The surface covered by this antibody Fv centered on a loop bearing proline and isoleucine, together with its flanking strands and nonpolar residues from neighboring loops. It belonged to a lipocalin-like domain-containing protein from Actinomycetes. All structures and changes in binding described here came from computation, not experiment.

Target sequence: MTIVGEWDVLIKTPIGSLVVTYAFSPDEDGLRGTATLNGETMSLRDISVDGDTVTWQQSVTKPMRLNLEFDVIVTGDQLNGHSRAGRLPRSKVTGTRRG

Starting Fv: VH: QVQLVQSGAEVKKPGSSVKVSCKASGYTSTTDTLHWVRQAPGQGLEWIGYIFPVDGDAEYNQKFKDKATITADESTNTAYMELSSLRSEDTAVYYCARIRFFSFYWGQGTLVTVSS VL: DIQMTQSPSTLSASVGDRVTITCSASSSVLFLHWYQQKPGKAPKLLIYTASNLESGVPARFSGSGSGTEFTLTISSLQPDDFATYYCHQSSSAPWTFGQGTKVEVK

Backbone model:
Amino acid sequence: MTIVGEWDVLIKTPIGSLVVTYAFSPDEDGLRGTATLNGETMSLRDISVDGDTVTWQQSVTKPMRLNLEFDVIVTGDQLNGHSRAGRLPRSKVTGTRRG
Amino acid sequence: QVQLVQSGAEVKKPGSSVKVSCKASGYTSTTDTLHWVRQAPGQGLEWIGYIFPVDGDAEYNQKFKDKATITADESTNTAYMELSSLRSEDTAVYYCARIRFFSFYWGQGTLVTVSS
Amino acid sequence: DIQMTQSPSTLSASVGDRVTITCSASSSVLFLHWYQQKPGKAPKLLIYTASNLESGVPARFSGSGSGTEFTLTISSLQPDDFATYYCHQSSSAPWTFGQGTKVEVK
């Protein structure tokens, strides 16, 4: 299944959830991705696809600087997986494709 | 601002159960988590578990997974914690706390007394 | 589970004293918070993420530290500061609190 398109994604942590819009599109070198949170858009790094599994990296600076690693499985119009910031416990990631 | 109002004090016999409520008013967010913490008389604070009110997904401190059940009713902005098989050592003040990352909103506490 | 150990457990002090409370974690934490609690009241957040002063909290309160060692300091103790103080980690479930430090009148 392809991750290309737009996704409404929820990243669950014990102190709150992040509601993020992801957009994945083809480009000359594979896939390009962006994440939009609270109106701010940032680029994804190191997007890799292996069957239904998609991984990428994303940096955030607020509320503190963190490098996030994502590992999700795409099933039709749903994605499910986890994100990890260094040594912190994994956070659940769920998403639904936008039309 | 979020205000949390908990249900009133309870006196229970050993072996019974109790359900404590925590109603939020003001501007809540679907991204909040709602936590339960207890404090036995003269003792420190002990985390029980939490819930995502938006979808009812709950996580528990292993110590309490067979004692506590946390639920939420999004339509009324009310969370609940049910304690089962009460024992005298469950006597404590039970607090709810709504957390929006680094914004912490605490309820006033509910005293549950378990005595014969 | 990450164990949080506060020192001292009880501290006798006078108005005007500099008070220092330490919190030691059994493994590294990113999100360490300090609370003040008075009898019959819910905990009140003072410091979040080690060193950030919560809105409305007097400037005499400060926090420092990282990793496994953290400190809460009251630069000049006031009558309103006699209370019990707790550290709290929210980095890893289960969330854990220090056992508390009671600051009482000398």

Binder residues are marked VH or VL and numbered sequentially along each chain; unmarked residues belong to the target. Initially, VH T33 and VH H35 hydrogen-bonded to the backbone of P14, hydrophobic side chains surrounded I15, and VH aspartates paired with K12. VL also reached M64, L88 and P89. Each variant was built on the best design so far, called the template.

The first variant combined VH R100N and VH F101W in CDR-H3. The arginine had only grazed I15, whereas the phenylalanine had lain along I15 through L18 and shared a backbone hydrogen bond with I15. The predicted effect was strongly negative. No reliable binding pose emerged, so contacts could not explain the loss or assign it to either edit.

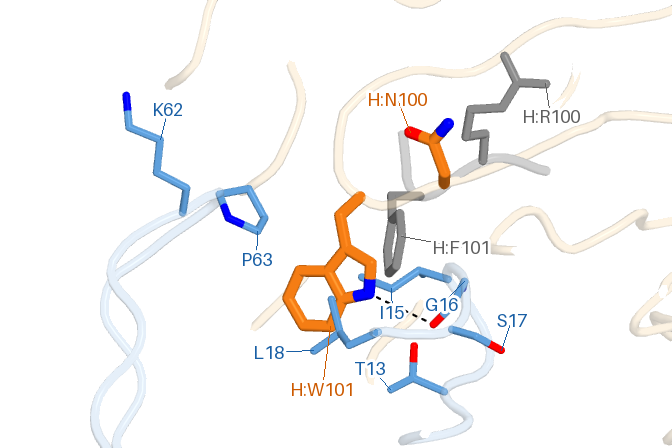
VH F101W and VH R100N near I15 through L18, with old side chains gray, new ones orange and target residues blue. Dashes in these pictures mark polar contacts in a single prediction; the text follows the consensus of the predictions, so the two can differ.

VH P53L replaced a CDR-H2 proline that had no persistent contact with the target. This variant was superior by the score and became the template. The leucine made no lasting contact either, but neighboring VH V54 now rested against L10. Removing the proline's backbone constraint may have let the loop settle closer.

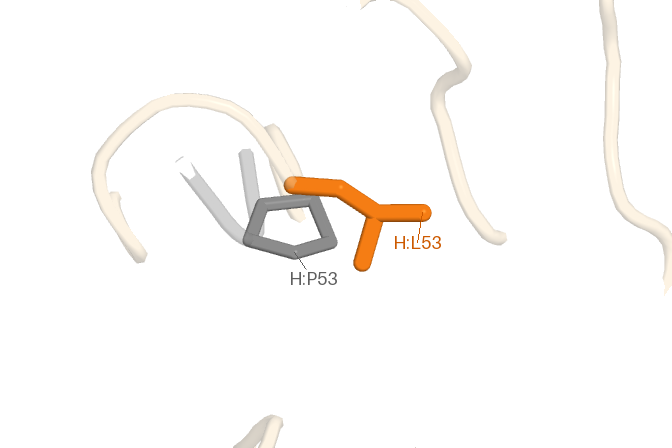
VH P53L, with no target residue near enough to draw.

VH T31L, VH T33Y and VL S28W were tried together. VH T31 had shared a backbone hydrogen bond with S17, VH T33 had bonded to the P14 backbone, and VL S28 had brushed R87. The combination was predicted to be highly deleterious. Although the tryptophan lay against R87, the leucine lost S17 and the tyrosine shifted to T13 and G16. VH H35 and VH Y50 also lost their hold on P14, suggesting that added bulk had displaced the target loop.

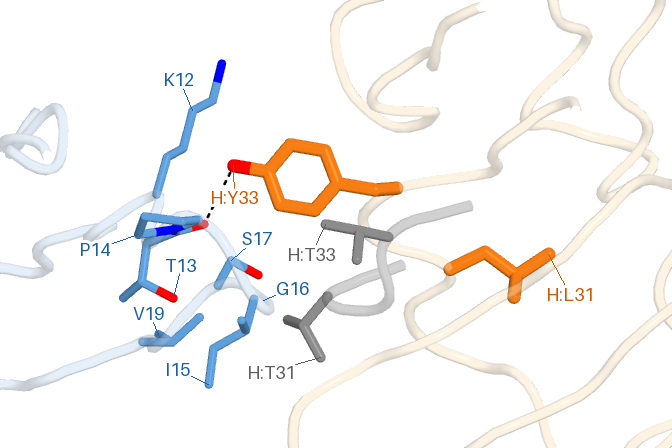
VH T33Y and VH T31L beside T13, P14, G16 and S17.

The next variant paired VH Y50R with VH D57N, replacing a ring that touched P14 and a carboxylate that formed a salt bridge with K12. It was far inferior by the score, and the complex could not be modelled with confidence. Adding positive charge while removing negative charge near a lysine was plausibly unfavorable, though the edits were not separated.

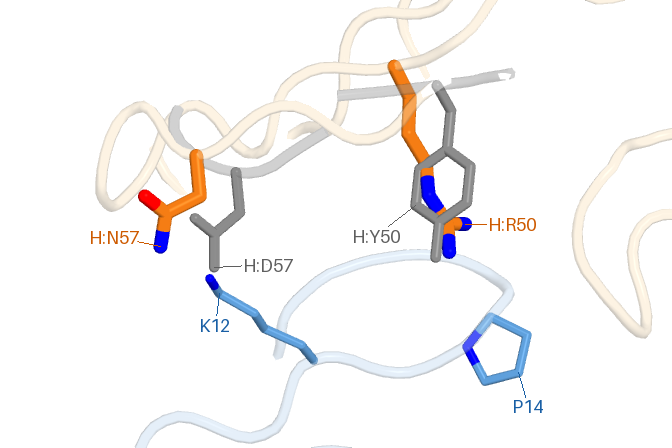
VH D57N and VH Y50R near K12 and P14.

VH D55Y exchanged the other salt-bridge partner of K12 for an aromatic residue. Its predicted effect was sharply negative. The tyrosine lay against L10 and K12, but the salt bridge disappeared, as did the contact between VH V54 and L10. The new packing apparently could not repay those losses.

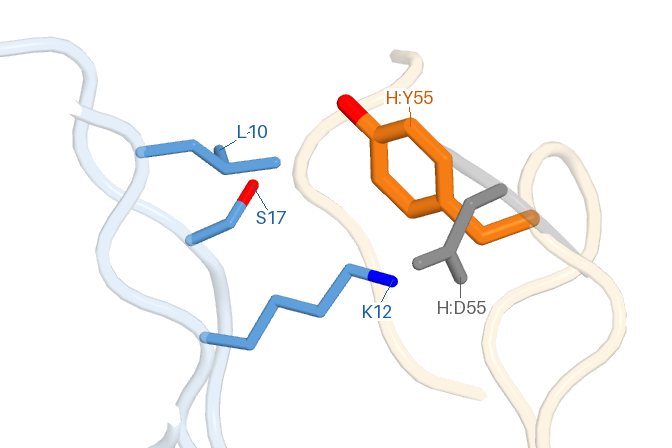
VH D55Y beside L10, K12 and S17.

Another variant combined VH F52V, VH F101L and VL S91G. VH F52 had covered K12 and T13, VH F101 had spanned I15 through L18, and the serine had skimmed L88 and P89. By the score, the result was much inferior. The valine retained only K12 and the leucine only I15, while the glycine grazed P14. Despite some gains elsewhere, VL W95 lost P14 and I15, and VL F31 lost L88. Shrinking three side chains at once probably loosened the fit.

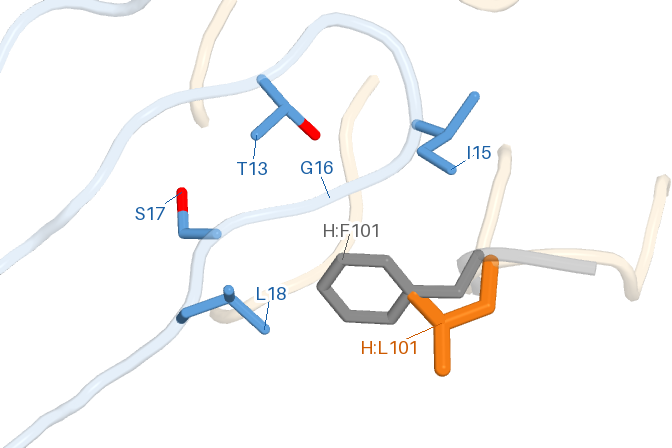
VH F101L near T13 and I15 through L18.

VH F52Y added a hydroxyl to the ring lying over K12 and T13. The edit was predicted to be neutral and was not retained. Both contacts survived, although VH F101 lost S17. The ring seemed to do the useful work, with the hydroxyl adding little.

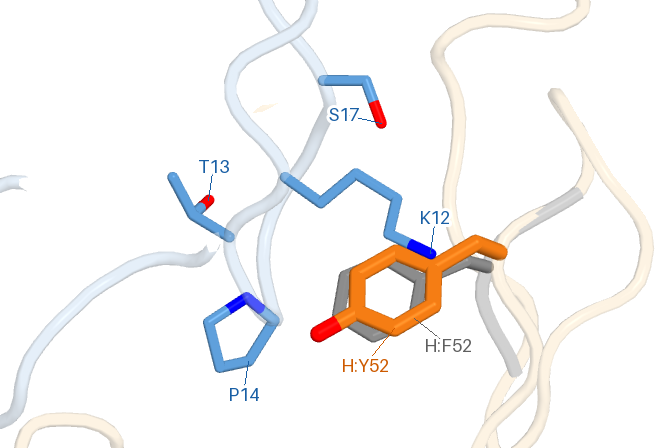
VH F52Y beside K12 and T13.

VH D57Q and VH R100T replaced an acidic partner of K12 and the arginine at the edge of I15. Together they were predicted to be severely deleterious. No dependable pose was available to explain why. Losing the acid may have mattered, or the arginine may have supported the shape of CDR-H3.

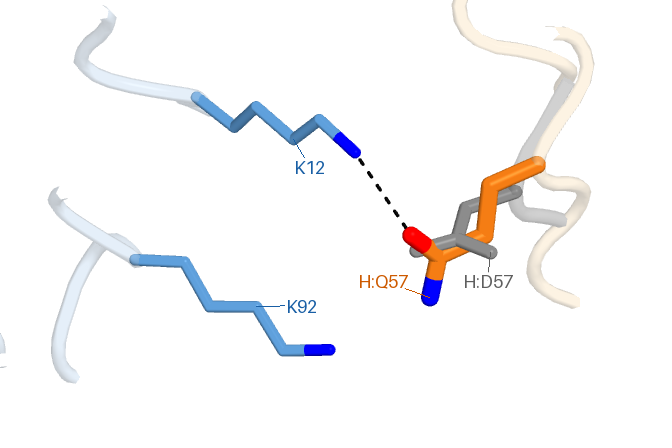
VH D57Q near K12 and K92.

VH I99V trimmed one carbon from a side chain nestled against I15. The variant was about level by the score, leaving the template unchanged. Valine still reached I15, and VL F31 gained contact there as VH F101 lost S17. Either branched hydrophobic residue appeared adequate.

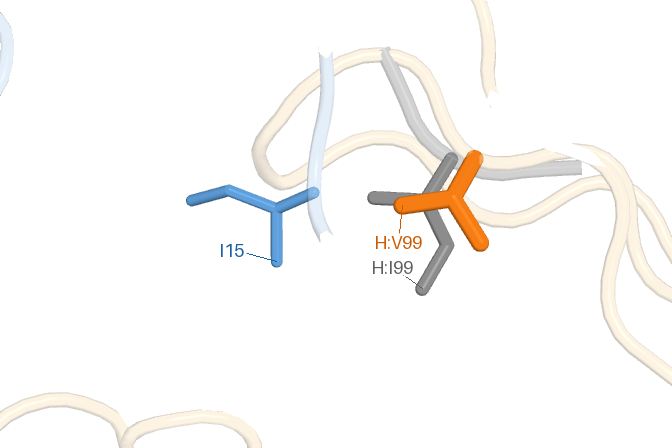
VH I99V beside I15.

VH Y50F was paired with the framework edit VL Y48W. The VH tyrosine had rested on P14, while the VL tyrosine had scarcely reached P63. The predicted effect was positive, and both edits entered the template. Phenylalanine preserved the P14 contact, tryptophan still only brushed P63, and VL T49 now met M64. The hydroxyl at VH 50 thus seemed dispensable, and the larger VL ring may have repositioned its neighbor, but neither edit could be credited alone.

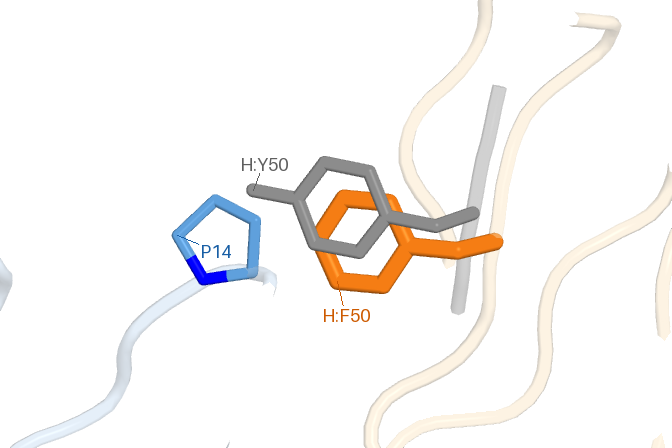
VH Y50F beside P14.

VH F50N then put a small polar amide in place of the ring against P14. This proved far inferior by the score. Asparagine made no stable target contact, VH T33 no longer packed against P14, and VL W95 lost both P14 and I15. Aromatic faces pack well against proline, and this one probably helped seat the loop for its neighbors.

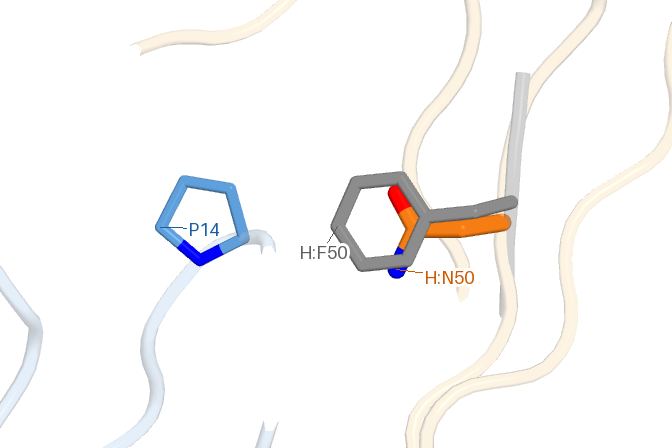
VH F50N near P14.

VH D57E lengthened an acidic side chain paired with K12. The predicted effect was negligible, and the template kept aspartate. Glutamate maintained the salt bridge, suggesting that charge mattered more here than exact reach.

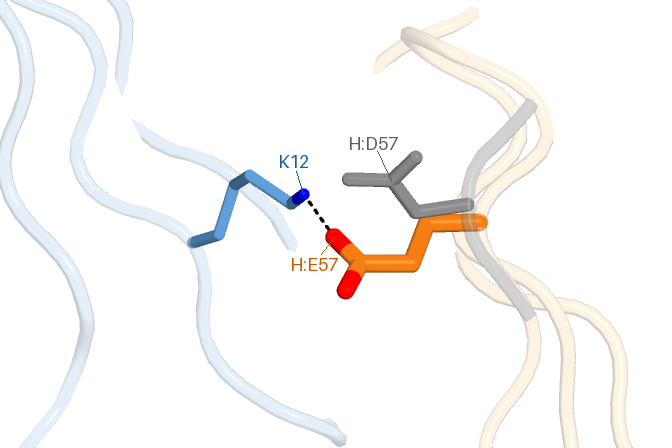
VH D57E beside K12.

VL S92P altered a CDR-L3 serine that, in this template, only grazed P89. It was predicted to be deleterious. Proline made fuller contact with P89, but VL W95 came away from P14 and I15. A more constrained backbone may have traded central packing for a peripheral contact.

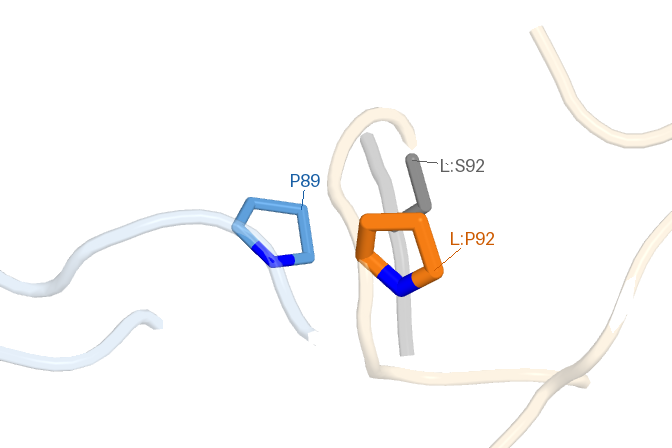
VL S92P beside P89.

VH D55G removed a side chain that formed a salt bridge with K12. The variant was inferior by the score. Glycine had no lasting contact with the target. Since both a large and a minimal uncharged replacement had fared poorly, the carboxylate itself was probably valuable.

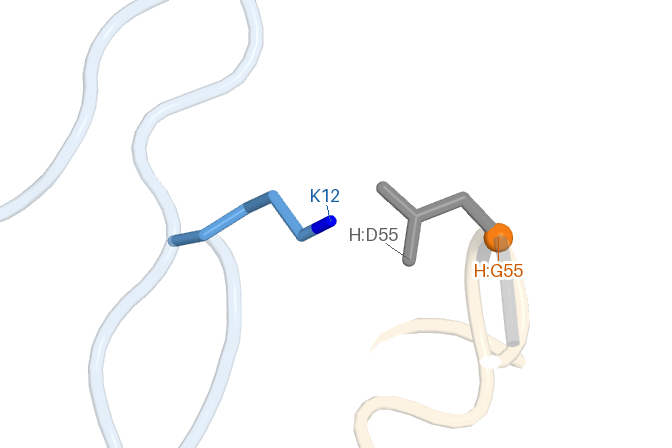
VH D55G near K12.

VH F101L was next combined with VL T49L and VL S91D. The phenylalanine had stretched along I15 through L18, the threonine had contacted M64, and the serine had lightly touched L88 and P89. This set was predicted to be beneficial, and all three edits were carried forward. VH L101 kept the backbone hydrogen bond and packed against I15 and L18. VL L49 covered both P63 and M64, VL D91 lay against L88, and VL S92 closed on P89. Better coverage of these nonpolar loops was a plausible cause. VH F101L had also appeared in a much inferior variant, so its own contribution remained unresolved.

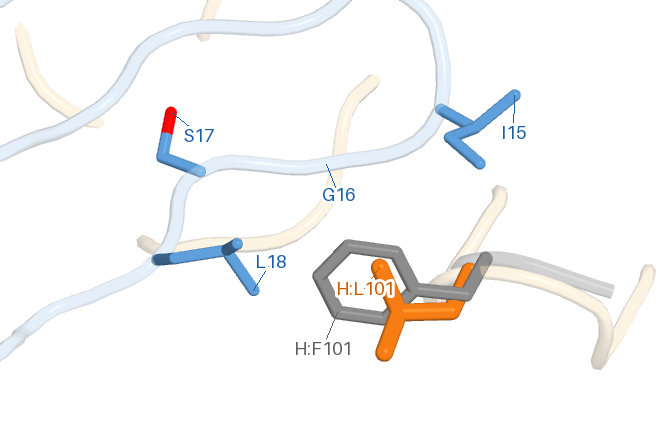
VH F101L beside I15, G16, S17 and L18.

VL S92L substituted a larger hydrophobic residue for the serine now resting on P89. The edit was predicted to be neutral and was set aside. Leucine only skimmed P89, suggesting that its extra bulk found no pocket to fill.

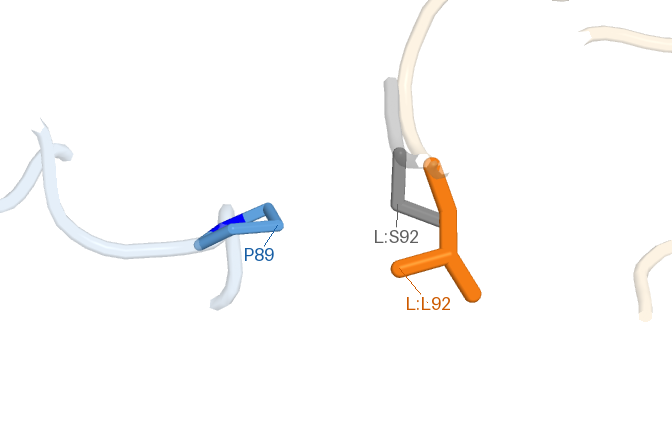
VL S92L near P89.

The best design carried VH Y50F, VH P53L and VH F101L, together with VL Y48W, VL T49L and VL S91D. It was far superior to the starting Fv by the score, and its interface was modelled with confidence, with VL W48 now settled against P63.

Final Fv: VH: QVQLVQSGAEVKKPGSSVKVSCKASGYTSTTDTLHWVRQAPGQGLEWIGFIFLVDGDAEYNQKFKDKATITADESTNTAYMELSSLRSEDTAVYYCARIRLFSFYWGQGTLVTVSS VL: DIQMTQSPSTLSASVGDRVTITCSASSSVLFLHWYQQKPGKAPKLLIWLASNLESGVPARFSGSGSGTEFTLTISSLQPDDFATYYCHQSDSAPWTFGQGTKVEVK

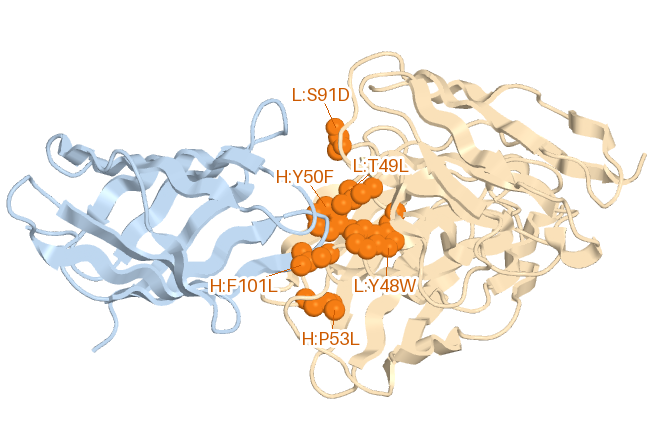
The final complex, with the target pale blue, the binder pale orange and side chains that differ from the start shown as orange spheres.

Overall, the predictions favored a binder that enclosed P14 and I15. This called for aromatic rings at VH 50 and VL 95, hydrophobic side chains at VH 99, VH 101 and VH 102, and hydrogen bonds to the target backbone from VH T31, VH T33, VH H35 and the main chain of VH 101. K12 was best served by a ring at VH 52 and acids at VH 55 and VH 57. Around this core, the favored design had leucine in place of proline at VH 53, nonpolar residues at VL 48 and VL 49 facing P63 and M64, and close VL coverage of L88 and P89. The predictions argued against removing the acids near K12, enlarging VH 31 and VH 33 together, shrinking several contact residues at once, or placing proline at VL 92. Replacing VH R100 also looked risky, although it was never tested alone. New contacts at the rim did not compensate for a loosened hold on the central loop.